# Designing a minibinder against a galectin

How can a small helical protein grip a surface of β-strands where nonpolar side chains lie among both acidic and basic ones? It has to cover the greasy parts without burying a charge that lacks a partner. The target here is a galectin, a sugar-binding protein, from ray-finned fish, and the binder has 74 residues.

Target sequence: MAEIEQPTENGLYVGVIKGGLKPAMRLIVMGIVDPQPRSISMNLTCNSNEEEKDVGLQVLVNFLDRTVIRNSKVSGTWGKEEKSIPYFPFAGGEPFKMEIFCEHQQFRILVDGQPLCGFTHRIKELQSINVLQISGDMRLTKVA

Starting binder: SLEQDAAEEANFVGATKEGIVLYLQVLQELKQEGIDEELLARSKQKIKNNGYTLPEAIPAYKAMLPNVKRAKNQ

The predicted pose of the binder on its target:
Amino acid sequence: MAEIEQPTENGLYVGVIKGGLKPAMRLIVMGIVDPQPRSISMNLTCNSNEEEKDVGLQVLVNFLDRTVIRNSKVSGTWGKEEKSIPYFPFAGGEPFKMEIFCEHQQFRILVDGQPLCGFTHRIKELQSINVLQISGDMRLTKVA
Amino acid sequence: SLEQDAAEEANFVGATKEGIVLYLQVLQELKQEGIDEELLARSKQKIKNNGYTLPEAIPAYKAMLPNVKRAKNQ
């Protein structure tokens, strides 16, 4: 599980997933949304020697249009965005818990215990996905 | 009320005498700074339901203080 660390340059939280992702792993992100937020970004990335690191999953929360966009980045190219959600679960100033379950075929995402969305794996070498990055208009309180 | 806040702490995992004192102090500070009561109530419910232990809940409430102080100055 990733550890909470101090922000790096540009306010980015970085956690290492020892051994990379495996099916049945659950990542937990808890935080407090800023009062007038614009966006929050959560990325599961592949640490490599390449200048452009692959992104197995990006979860981009946009408060202005109330979307939660999921995507991947492979060899410098972003794929097709997935936007479908049953409701927008974030609110300014409020705490949240996001759970990202890594299943054999997909990521499954819950917020505050409620199902939100899925994302079929595009990077299938799950153990290569070994960094969790969090940034945006929130204060991180727990990563596990 | 103080009694309600203390009763909530009896339900936290990891509660200690020191932790309970710190929790009550942070809640009192939020109230003194004028936190919106509905926001506080929703936040308490979420922190309880999302599985925070008491040592985890204290910094979560502390993370709300800058927001409350910023709103007070507007």
């Amino acid at each position: 599980m990733a550890e909470i660390e101090q922000p790096t340059e540009n306010g980015l939280y970085v956690g290492v997933i020892k051994g990379g992702l495996k099916p049945a792993m659950r990542l937990i992100v808890m935080g407090i949304v800023d009062p007038q937020p614009r966006s929050i970004s959560m990325n599961l990335t592949c640490n490599s020697n390449e200048e452009e690191k692959d992104v197995g999953l990006q979860v981009l929360v946009n408060f202005l249009d109330r979307t939660v966009i999921r995507n991947s980045k492979v060899s410098g190219t972003w794929g097709k965005e997935e936007k479908s959600i049953p409701y927008f679960p974030f609110a300014g100033g409020e705490p949240f818990k996001m759970e990202i379950f890594c299943e054999h075929q997909q990521f499954r995402i819950l917020v505050d215990g409620q199902p939100l969305c899925g994302f079929t794996h595009r990077i299938k070498e799950l153990q290569s996905i070994n960094v969790l990055q969090i940034s945006g208009d929130m204060r991180l309180t727990k990563v596990a | 009320s103080l009694e309600q806040d203390a009763a909530e702490e009896a339900n936290f995992v990891g509660a200690t005498k020191e932790g309970i004192v710190l929790y009550l102090q942070v809640l009192q500070e939020l109230k003194q700074e004028g936190i919106d009561e509905e926001l506080l109530a929703r936040s308490k419910q979420k922190i309880k339901n999302n599985g925070y232990t008491l040592p985890e809940a204290i910094p979560a409430y502390k993370a709300m203080l800058p927001n409350v102080k910023r709103a007070k100055n507007q």

All structures and binding changes are computed, with none measured in the lab. Each mutant is made from the parent sequence, the best binder so far. Residues belong to the binder unless marked as the target's.

## I47E

Problem: I47, in helix 3, rests against target P95. True or false: with I47E, the binder is predicted to bind less well than the parent sequence.

Solution: True, and by a wide margin. No reliable pose emerges, plausibly because a charged carboxylate is a poor partner for a nonpolar proline ring.

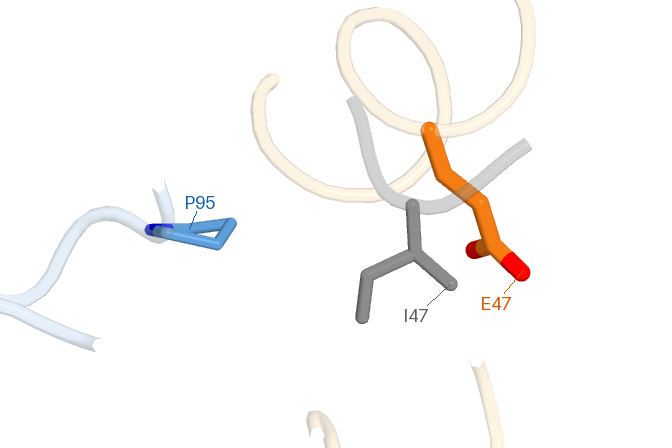
I47E beside target P95, with the old side chain gray, the new one orange and target residues blue. The close-ups each come from a single predicted structure, whose polar contacts are dashed; the description keeps to bonds found in a majority of the models.

## R42K/N67K

Problem: R42 in helix 3 forms a salt bridge with target E94, while N67 in helix 4 touches target P35 and hydrogen-bonds to target R139. How does R42K/N67K stack up against the parent sequence?

Solution: It falls behind in predicted binding, with an uncertain pose. K67 may repel target R139, but either mutation could be responsible.

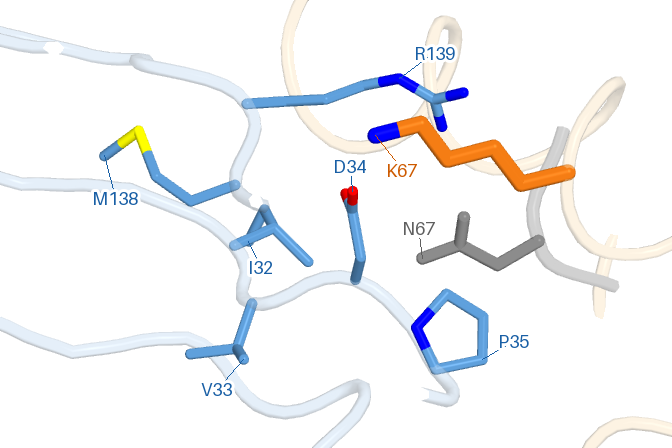
N67K, overlaid on the parent pose, near target P35 and R139.

## N11G/S43A

Problem: Loop residue N11 has no steady target contact, and S43 in helix 3 touches target P95. How does N11G/S43A affect recognition of the target?

Solution: Predicted recognition improves, and this becomes the parent sequence. A43 still meets target P95, and G11 makes no lasting contact. Y52 switches its hydrogen bond from target T141 to the backbone of target F96, E56 gains contact with target M30, and L39 and N50 lose some packing. Neither mutation can be credited alone.

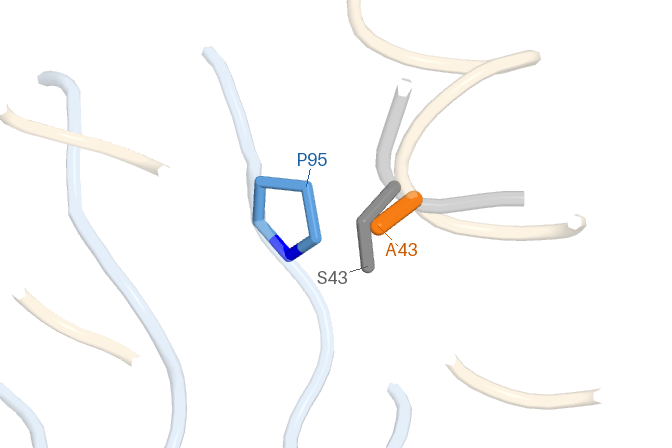
S43A beside target P95.

## Y52K/E56A

Problem: Loop residue Y52 and E56 in helix 4 both lie against target M30. Y52 also hydrogen-bonds to target F96, and E56 forms a salt bridge with target K142. Does Y52K/E56A reduce predicted affinity?

Solution: Yes, sharply, leaving no dependable pose. Uncovering the methionine and removing the charge pair could both contribute.

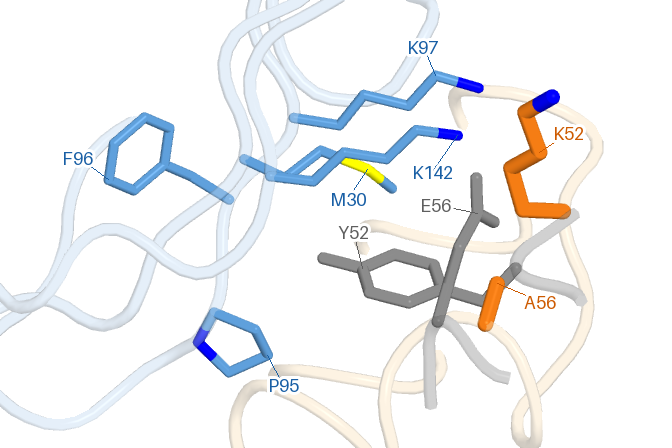
Y52K/E56A, overlaid on the parent pose, near target M30, F96 and K142.

## E56Q/N67D

Problem: E56 contacts target M30 and K142, and N67 contacts target P35 and R139. What is E56Q/N67D likely to do to binding?

Solution: It is predicted to diminish binding greatly, and the pose is unresolved. Glutamine keeps roughly the shape of glutamate without its charge, so the missing salt bridge is a suspect, though D67 may share the blame.

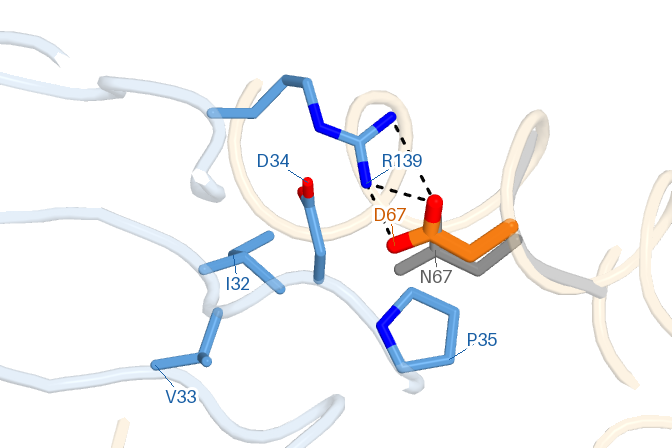
N67D near target D34, P35 and R139.

## R70D

Problem: R70 in helix 4 lies near the like-charged target R139 in the starting model, but has no steady contact in the parent sequence. True or false: R70D weakens predicted binding.

Solution: True. Although an acid might be expected to attract target R139, D70 finds no steady partner, and the contacts leave the decline unexplained.

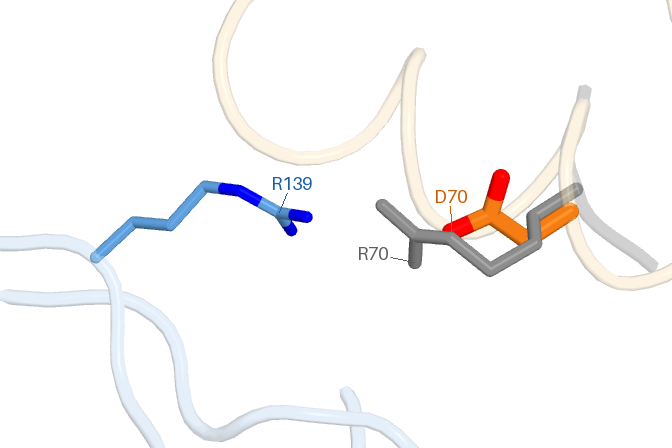
R70D with target R139.

## K46H/Y52M

Problem: K46 in helix 3 forms salt bridges with target E94 and D112 and hydrogen-bonds to the backbone of target P95. Y52 engages target M30 and F96. How does K46H/Y52M compare with the parent sequence?

Solution: It is far behind in modelled binding and cannot be placed reliably. Histidine is shorter than lysine and mostly neutral, and methionine lacks tyrosine's hydroxyl, so both may break polar links.

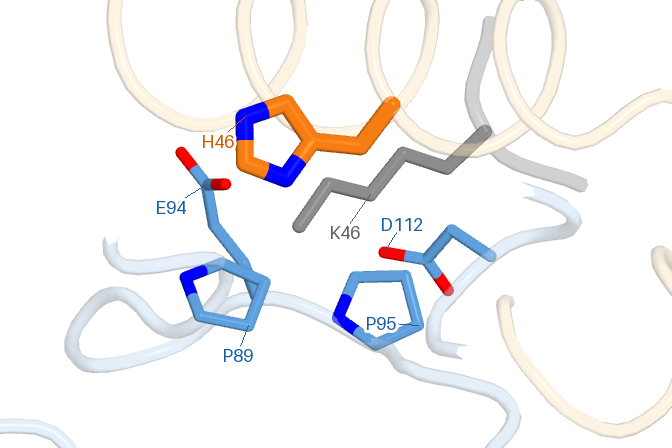
K46H near target E94, P95 and D112.

## L39H/A60M

Problem: L39 in helix 3 only grazes target G93 and E94, as A60 in helix 4 does target I32 and T141. What happens to recognition with L39H/A60M?

Solution: Predicted recognition suffers badly. H39 hydrogen-bonds to the backbone of target G93, and M60 reaches target M30, I32, P95 and T141. However, N50 loses its hydrogen bonds to target K97 and D112. The added bulk may shift the binder, trading useful contacts for poorer ones.

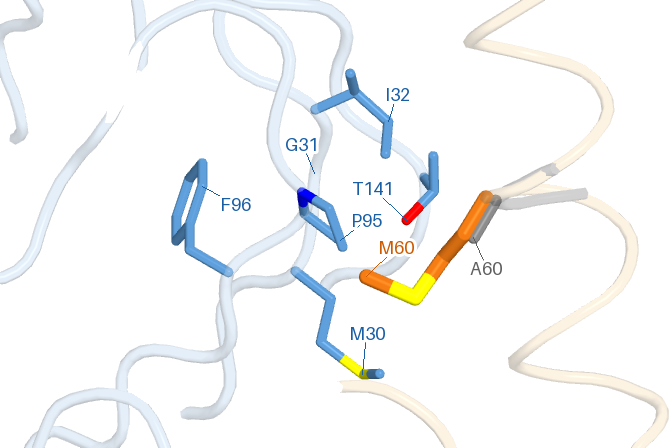
A60M among target M30, I32, P95 and T141.

## K17E/A43S

Problem: K17 in helix 2 has no steady target contact, and A43 touches target P95. Does K17E/A43S reduce predicted affinity?

Solution: No, it raises predicted affinity and becomes the parent sequence. The restored S43 keeps the proline contact, while E17 has no stable partner. Only N11G and K17E now differ from the start, so the net gain traces to them, though direct contacts do not explain it.

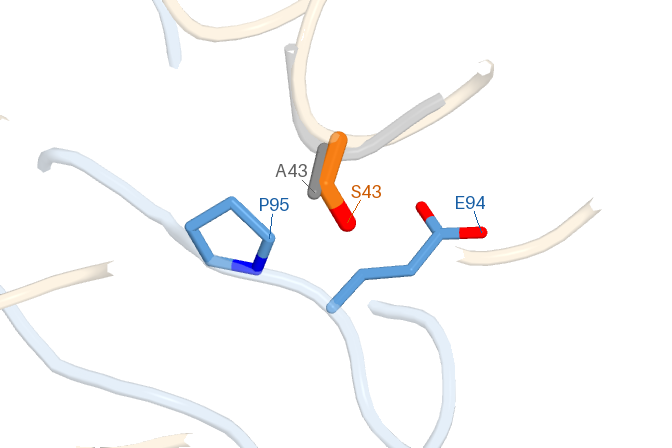
A43S beside target E94 and P95.

## E56R/A60G

Problem: E56 pairs with target K142 and touches target M30, while A60 brushes target I32 and T141. What is the likely effect of E56R/A60G?

Solution: Much weaker binding is predicted, with no settled pose. Arginine probably repels the target lysine, and glycine may also loosen helix 4.

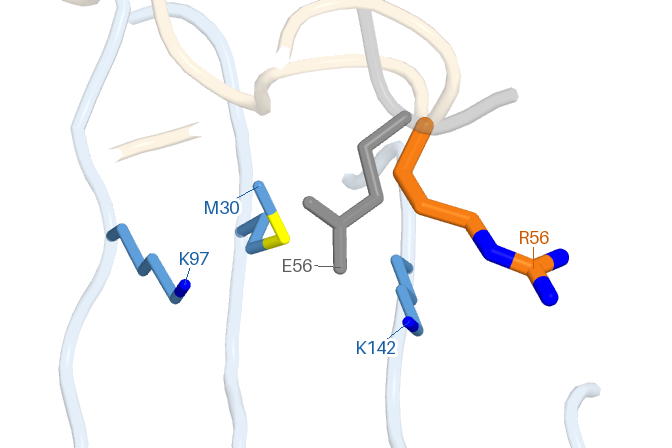
E56R, overlaid on the parent pose, near target M30, K97 and K142.

## I47Y/A63L

Problem: I47 touches target P95. A63 in helix 4 nestles against target I32 and R139, its backbone hydrogen-bonding to the latter. True or false: I47Y/A63L is predicted to bind less well than the parent sequence.

Solution: True, far less well, and no trustworthy pose appears. Both side chains grow, so crowding at either position is plausible.

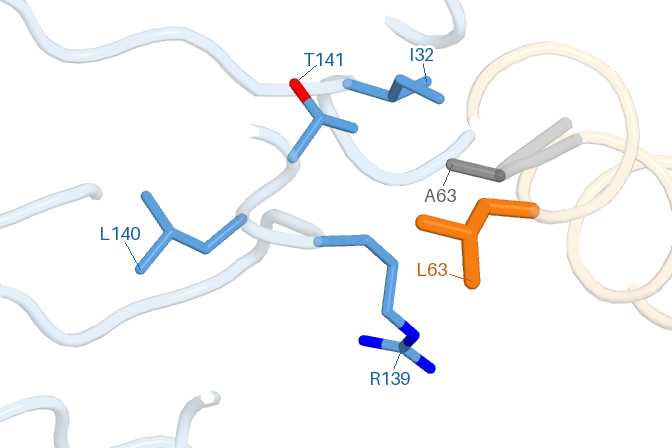
A63L near target I32, R139 and T141.

## K46A/G51E

Problem: K46 bridges target E94 and D112, while loop residue G51 makes no steady contact. How does K46A/G51E measure up to the parent sequence?

Solution: It trails far behind in predicted binding, without a clear pose. Alanine cannot pair with the target acids, and replacing glycine may separately strain the loop.

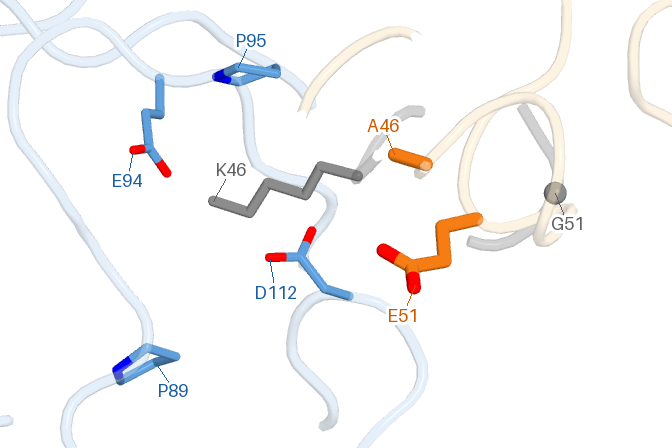
K46A/G51E, overlaid on the parent pose, with target E94, P95 and D112.

## S43D/E56F

Problem: S43 sits against target P95, and E56 against target M30 and K142. How does S43D/E56F affect recognition?

Solution: Modelled recognition suffers greatly, and the placement is uncertain. A new charge beside the proline, the loss of the salt bridge, or both could be the cause.

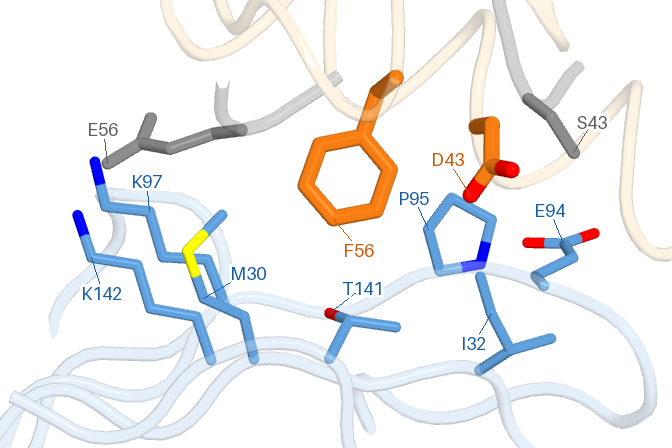
S43D/E56F, overlaid on the parent pose, near target M30, E94, P95 and K142.

## P59A

Problem: P59 in helix 4 makes only glancing contact with target T141. Does P59A reduce predicted affinity?

Solution: No, predicted affinity rises, and the mutation joins the parent sequence. A59 touches the threonine just as lightly, so contacts offer no explanation. Alanine suits helices better than proline and may steady the one carrying E56 and A63.

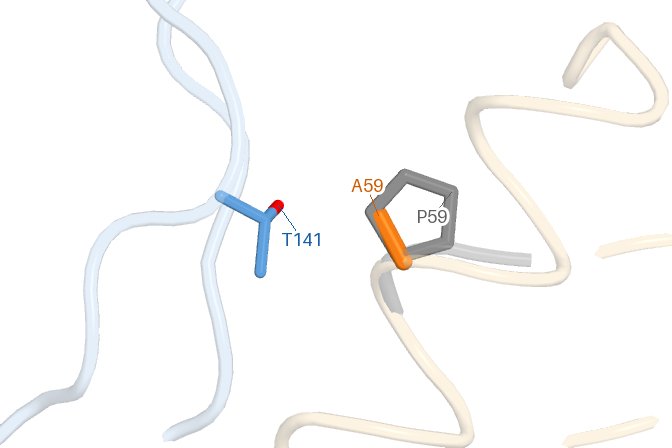
P59A beside target T141.

## E56Y/N67D

Problem: E56 meets target M30 and K142, and N67 meets target P35 and R139. What is E56Y/N67D likely to do?

Solution: It is expected to weaken binding greatly. D67 gains a salt bridge with target R139, but A63 loses its packing there. Y56 still touches target K142, without the charge pair or the methionine contact. The new salt bridge apparently cannot offset these losses.

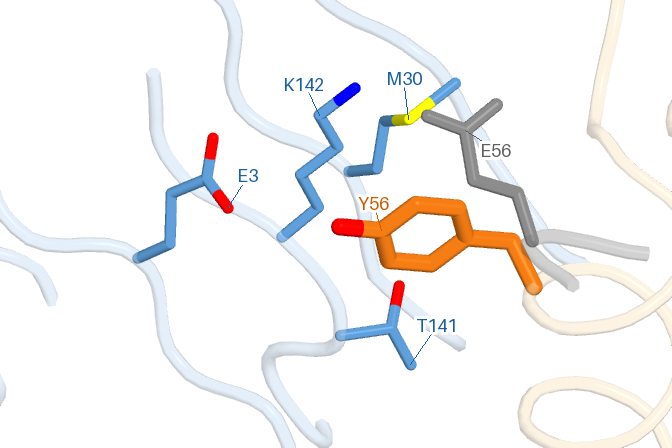
E56Y with target E3, M30 and K142.

## E56F

Problem: E56 lies across target M30 and pairs with target K142. True or false: E56F alone lowers predicted binding.

Solution: True, by a large amount. F56 leaves both partners and touches target E3 instead. This mutant isolates position 56 and supports the inference that losing glutamate also hurts the double mutants.

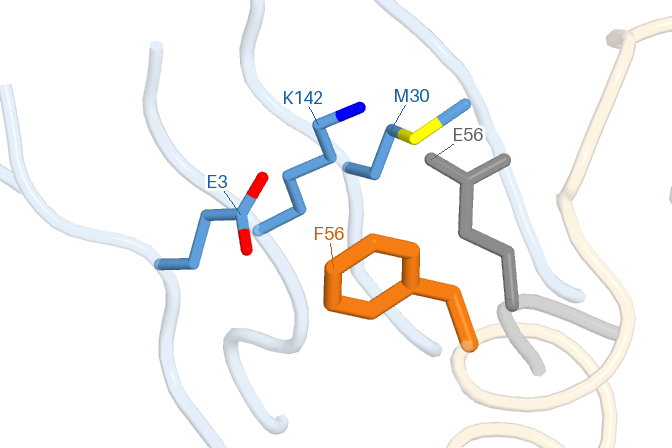
E56F with target E3, M30 and K142.

## S43K/A63I

Problem: S43 touches target P95, and A63 fits against target I32 and R139. How does S43K/A63I stack up against the parent sequence?

Solution: It is far behind in predicted binding and has no convincing pose. Either larger side chain may hold its helix away from the target.

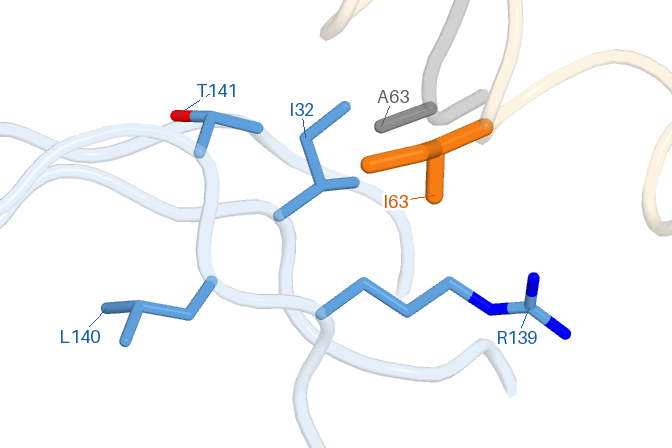
A63I near target I32, R139 and T141.

## What this target wants

The best design carries N11G/K17E/P59A and is predicted to bind far better than the start, with a confidently modelled interface.

Final binder: SLEQDAAEEAGFVGATEEGIVLYLQVLQELKQEGIDEELLARSKQKIKNNGYTLPEAIAAYKAMLPNVKRAKNQ

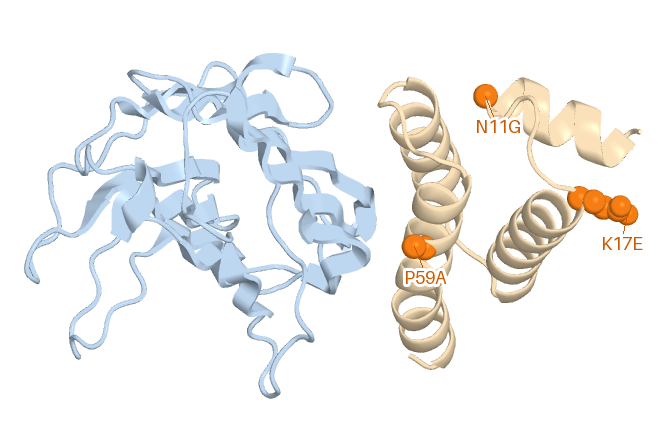
The final complex, with the target pale blue, the binder pale orange and the side chains that differ from the start as orange spheres.

The predictions favor matched charges around a nonpolar patch: basic R42 and K46 for target E94, with K46 also reaching target D112, and acidic E56 for target K142. Hydrophobic I47 covers target P95, aromatic Y52 covers target M30, and A63 and M64 cover target I32. N50 and Y52 hydrogen-bond to the target backbone, and polar N67 to target R139. Single mutants support I47 and E56 most directly, while the rest relies on modelled contacts and double mutants.

The predictions also favor keeping positions 43, 60 and 63 small, with serine or alanine at 43 and alanine at the others. They argue against charge at 47, against replacing K46 or E56, against an acid at 70, and against adding bulk merely to gain contacts. The favorable mutations lie at the edge of the interface or away from it, leaving its central side chains intact.